# Mutating an antibody Fv against a HicA toxin

The target is a HicA family addiction module toxin from an Omnitrophica bacterium.

Target sequence: MPPRKPPVLSGRALVKALESLGYQQVSQRGSHVKLKRRYHEGEHTLVVPLHKELDKGTLGSIINRLKKYIPEETILEALQRHK

Starting Fv: VH: DVQLQESGPSLVKPSQTLSLTCSVTGDSVSYGAWSWIRKFPGNRLEYMGYVIGYGFTEYNPSLKSRISITRDTSKNQYYLDLNSVTTEDTATYYCANANRNYWGQGTLVTVSA VL: DIVLTQSPATLSVTPGNSVSLSCRASQSEDIVIHWYQQKSHESPRLLIKATTQLMSGIPSRFSGSGSGTDFTLSINSVETEDFGMYFCQQNYGPPTTFGGGTKLEIK

The site spans helices, strands and their connecting loops. Initially, the light chain lay along target residues Q24 to R29, while the heavy chain reached E19 to G22, R37, R38 and the C-terminal region. Numbering is sequential along each chain, and binder residues are labelled heavy or light.

All structures and effects here were predicted by computer, and none was measured. Each step was compared with the baseline, the best design up to that point.

## 1. Heavy F56M

This CDR-H2 mutation left predicted binding unchanged. Phenylalanine had rested against target R37, and methionine kept that contact while also reaching Y39. An aromatic ring seemed unnecessary, and the baseline stayed as it was.

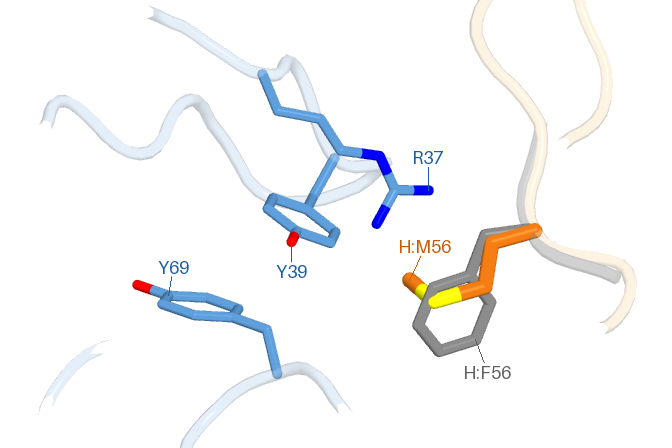
Heavy F56M near target R37, Y39 and Y69, with the old side chain gray, the new one orange and target residues blue. In every panel, a dashed line is a polar contact in that particular model; the text follows the consensus of the predictions, so the two can differ.

## 2. Light D30V

With this CDR-L1 mutation, predicted binding was sharply reduced. Aspartate had formed a salt bridge with target R29, and its backbone had hydrogen-bonded to that of Q28. Valine cannot form a salt bridge, which may explain the loss, although the variant could not be placed reliably enough to tell.

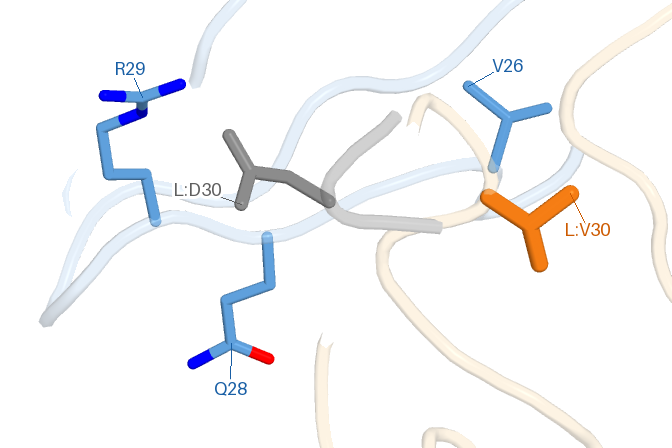
Light D30V laid onto the earlier pose, beside target V26, Q28 and R29.

## 3. Heavy Y31L

Leucine at this CDR-H1 position made a poorer predicted binder. Tyrosine had lain against target S20 and R81 and hydrogen-bonded to H82. The variant's pose was uncertain, but losing the broad ring or its hydroxyl could have been responsible.

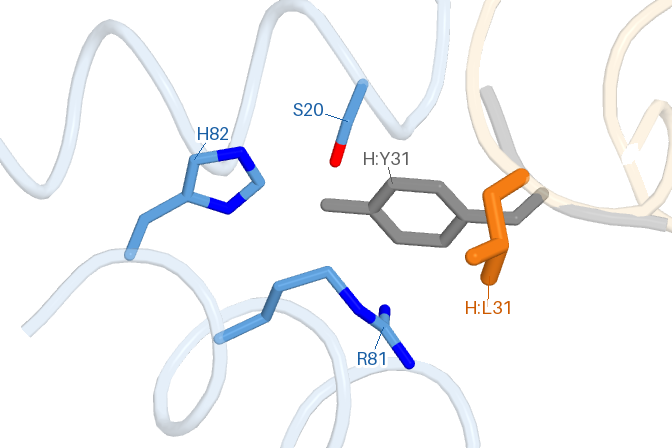
Heavy Y31L with target S20, R81 and H82.

## 4. Light D30T

Predicted binding was reduced by threonine, though less than by valine. Again, no dependable pose emerged. Both replacements are uncharged and β-branched, so aspartate's charge or shape probably mattered beside target Q28 and R29.

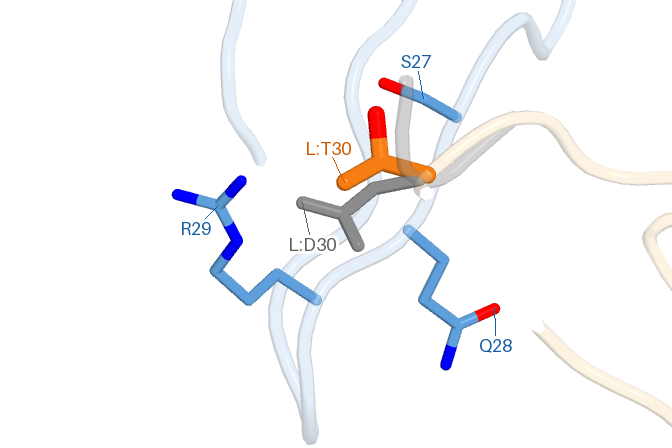
Light D30T with target S27, Q28 and R29.

## 5. Heavy Y54D

This CDR-H2 mutation improved predicted binding and became the baseline. Tyrosine had hydrogen-bonded to target R37 and leaned on I70 and T74, whereas aspartate only grazed R37, Y39 and H40.

The pose also shifted. Heavy Y31 traded target R81 for T74, heavy F56 gained R38 and Y39, and heavy Y50 lost its contacts with G22. An acid suits this basic patch, but with so little direct contact, the benefit may have come from the repositioning.

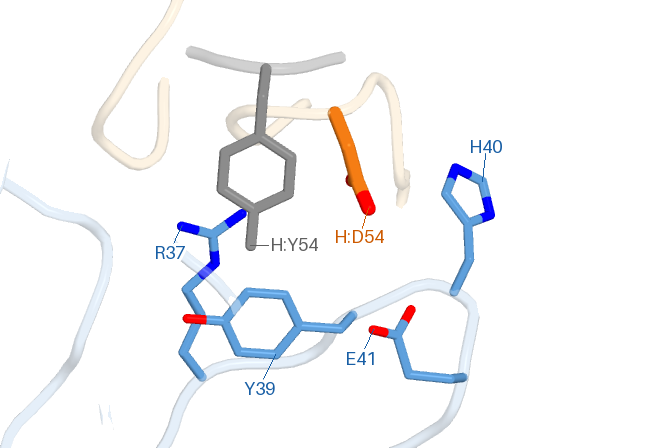
Heavy Y54D near target R37, Y39, H40 and E41, with the old binder laid onto the new pose.

## 6. Heavy I52L

Predicted binding held steady after this CDR-H2 mutation, which was not kept. Isoleucine had contacted target G22 and R37, while leucine contacted R37 and R38. One contact was apparently exchanged for another of similar value.

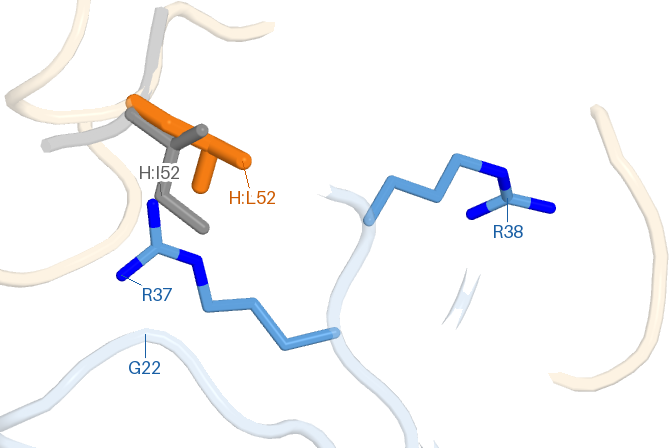
Heavy I52L with target G22, R37 and R38.

## 7. Heavy R100K

This CDR-H3 variant was a far poorer predicted binder. Arginine had stretched across target E19 and S20, despite the like charge of R81 nearby. Lysine merely brushed Q24, and light N91 and Y92 lost contacts with target Q24 and K36, respectively. Since the charge was preserved, arginine's reach and flat guanidinium group were probably what counted.

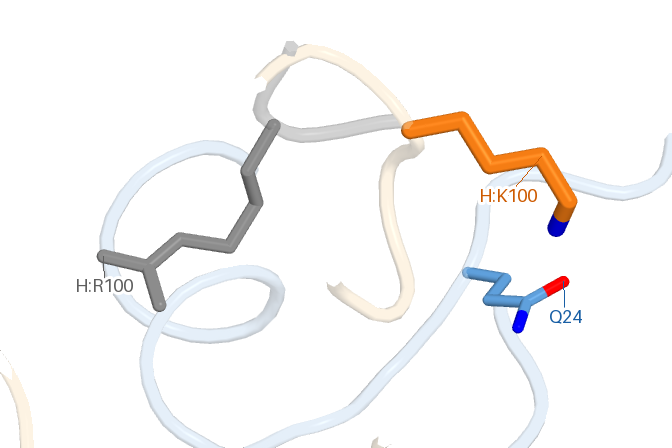
Heavy R100K near target Q24, with the old binder laid onto the new pose.

## 8. Heavy F56P

Proline gave a better predicted binder and joined heavy Y54D in the baseline. Both phenylalanine and proline lay against target R38, Y39 and H40, so the contacts did not explain the gain. A more compact residue may have fitted the shifted pose better.

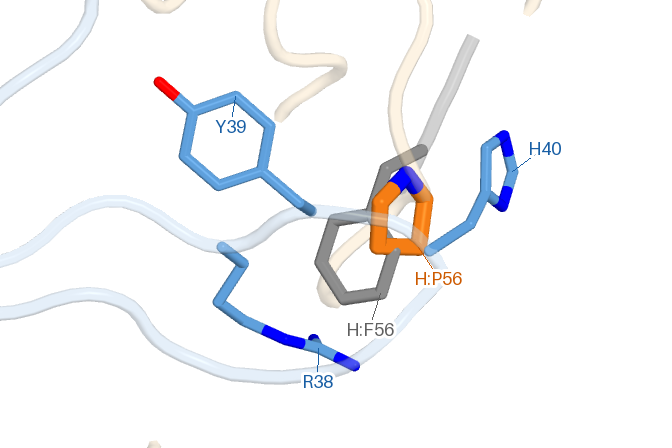
Heavy F56P with target R38, Y39 and H40.

## 9. Light I31R

Predicted binding fell with arginine at this CDR-L1 position. Neither residue made more than marginal contact with target V26 and S27. Nearby, light V32 and H34 lost their hold on Q25, and light Y92 lost S27. Despite new contacts from light K49 and Q53, the long, charged side chain may have unsettled the fit along the strand.

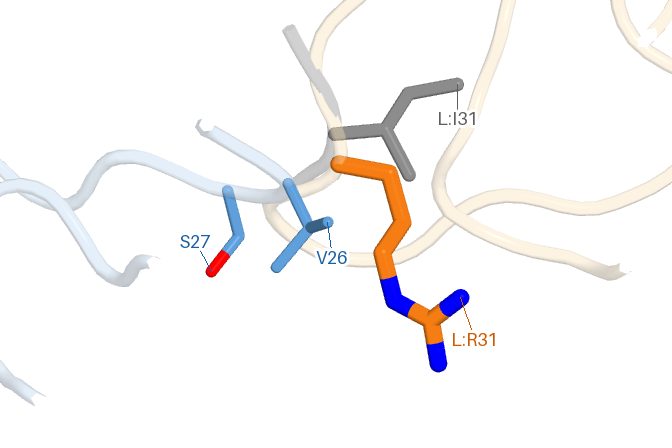
Light I31R with target V26 and S27.

## 10. Light Y92W

This CDR-L3 mutation made no clear difference to predicted binding and was set aside. Tryptophan retained tyrosine's contact with target V26 and the hydrogen bond from its own backbone to K36, but lost S27. The larger ring appeared to add nothing.

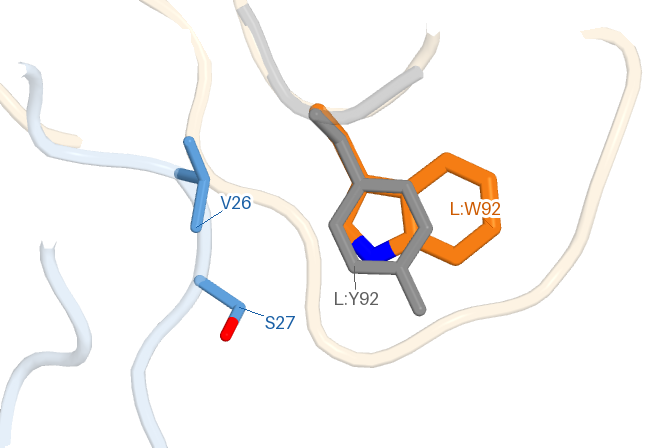
Light Y92W with target V26 and S27.

## 11. Light Y92F

Phenylalanine also left predicted binding about level, and tyrosine stayed. The contacts with target V26, S27 and K36 all survived, and light N91 gained a hydrogen bond to the Q25 backbone. The tyrosine hydroxyl therefore looked dispensable.

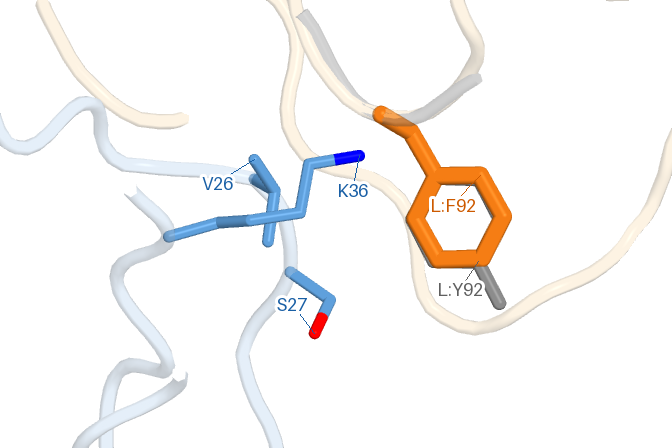
Light Y92F with target V26, S27 and K36.

## 12. Heavy P56T

Predicted binding was essentially unchanged, so proline remained. Threonine kept target R38 and Y39 but lost H40, while a few contacts rearranged elsewhere. That it matched proline suggested that compact size mattered more than proline's rigid ring.

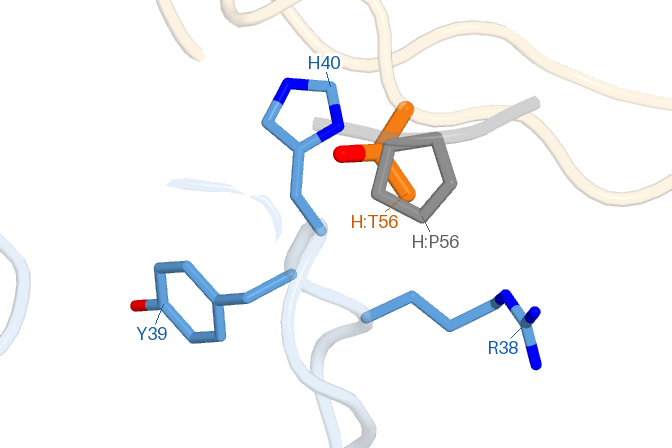
Heavy P56T with target R38, Y39 and H40.

## 13. Heavy N99K

Lysine at this CDR-H3 position greatly reduced predicted binding. Asparagine had sat at the fringe of target E19 and Q24, and lysine hardly reached E19 despite their opposite charges. Meanwhile, light V32 lost its backbone pairing with target V26, and light H34 lost its hydrogen bond to Q25. The damage was probably indirect, through disruption of the light chain's grip.

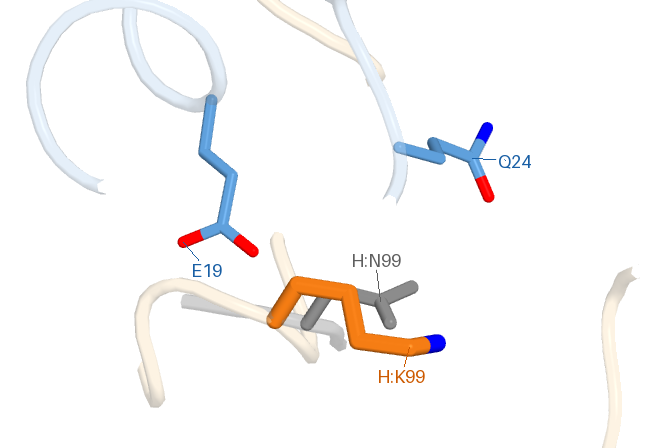
Heavy N99K with target E19 and Q24.

## 14. Heavy Y31F

This variant was a comparable predicted binder and was not adopted. Tyrosine now lay against target L21 and T74, and phenylalanine kept only T74. In this pose the hydroxyl seemed to contribute little.

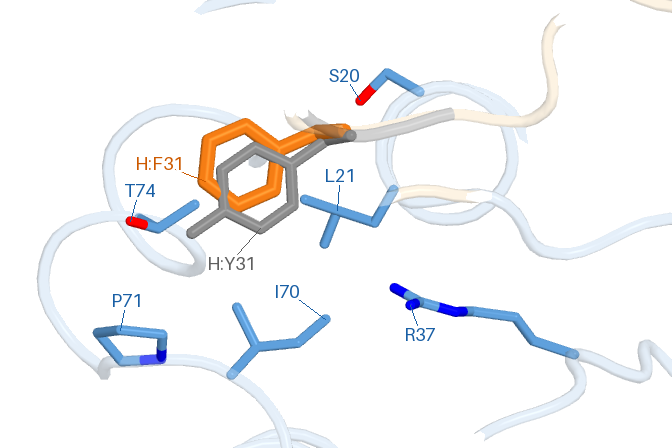
Heavy Y31F with target S20, L21, R37, I70, P71 and T74.

## 15. Light V32S

A poorer predicted binder resulted from this CDR-L1 mutation. Valine had nestled along target Q25 to Q28 while pairing its backbone with V26. Serine kept that pairing and added hydrogen bonds to the backbone of V26, S27 and Q28, but gave up the nonpolar packing. Light D30 and Y92 also lost their hydrogen bonds to target Q28 and K36. The new polar contacts apparently could not replace valine's fit.

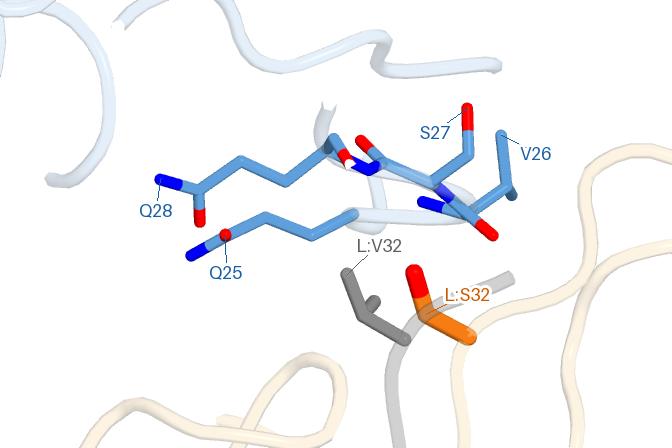
Light V32S with target Q25, V26, S27 and Q28.

## 16. Heavy Y31D

Predicted binding dropped steeply. Aspartate lost tyrosine's contacts with target L21 and T74 and only skimmed S20, while heavy R100 came away from E19 and S20. Together with the leucine and phenylalanine results, this suggested that the position needed an aromatic ring.

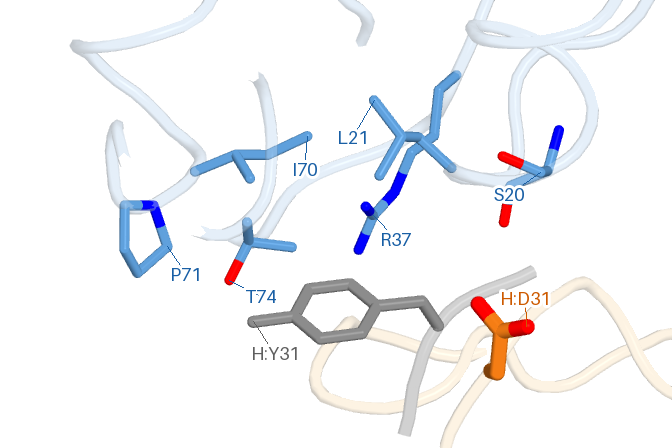
Heavy Y31D with target S20, L21, R37, I70, P71 and T74.

## 17. Heavy I52L

Tried on the baseline containing heavy P56, this mutation improved predicted binding and was kept. Leucine now retained isoleucine's contacts with target G22 and R37 while adding R38. Heavy Y31 gained contact with I70 and a hydrogen bond from its backbone to R37, and light N91 bonded to the Q25 backbone.

The only sequence difference from step 6 was heavy F56P, which may have made room for leucine. A neutral mutation can be worth retesting once its neighbours change.

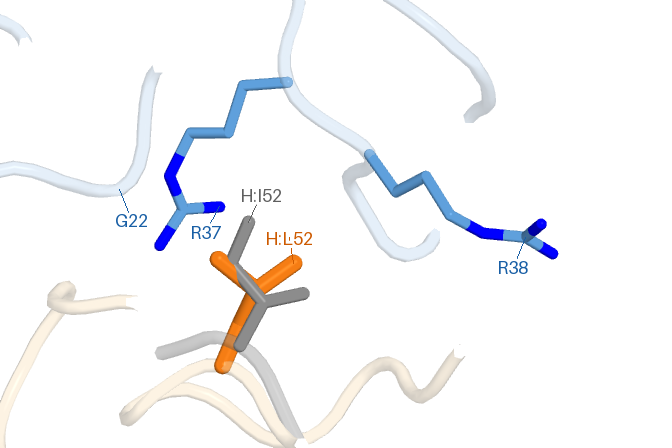
Heavy I52L with target G22, R37 and R38.

## The resulting design

The best design carried heavy I52L+Y54D+F56P, all in CDR-H2. It was a far better predicted binder than the starting Fv, with a confidently modelled interface.

Final Fv: VH: DVQLQESGPSLVKPSQTLSLTCSVTGDSVSYGAWSWIRKFPGNRLEYMGYVLGDGPTEYNPSLKSRISITRDTSKNQYYLDLNSVTTEDTATYYCANANRNYWGQGTLVTVSA VL: DIVLTQSPATLSVTPGNSVSLSCRASQSEDIVIHWYQQKSHESPRLLIKATTQLMSGIPSRFSGSGSGTDFTLSINSVETEDFGMYFCQQNYGPPTTFGGGTKLEIK

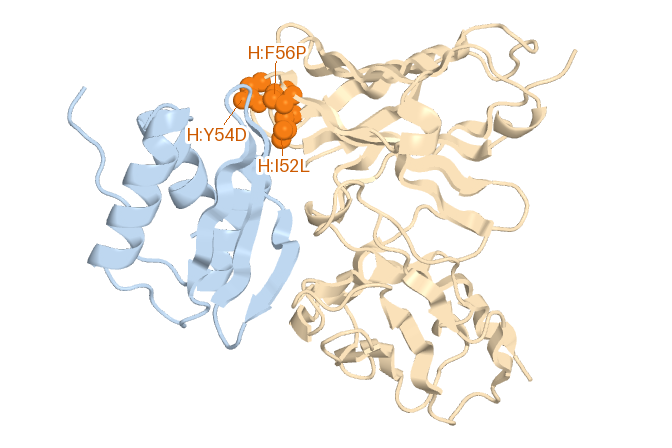
The final complex, with the target pale blue, the binder pale orange and side chains that differ from the start as orange spheres.

## What this target wants

Against target R37 to H40, the predictions favored an aspartate at heavy 54, which finally formed a salt bridge with R37. They also favored proline or threonine at heavy 56 and, alongside proline, leucine at heavy 52. On the helices, they favored an aromatic ring at heavy 31, facing L21, I70 and T74, and arginine at heavy 100, across E19 and S20.

Along target Q25 to Q28, the preferred arrangement combined backbone pairing with nonpolar packing from valine at light 32. Any of the three aromatics served at light 92. Aspartate was favored at light 30, although its R29 salt bridge was absent from the final model.

The predictions argued against β-branched residues at light 30, serine at light 32, leucine or aspartate at heavy 31, and lysine at heavy 100. They also disfavored long, positive side chains at heavy 99 and light 31, where a residue with little contact of its own could apparently still disturb the strand interface.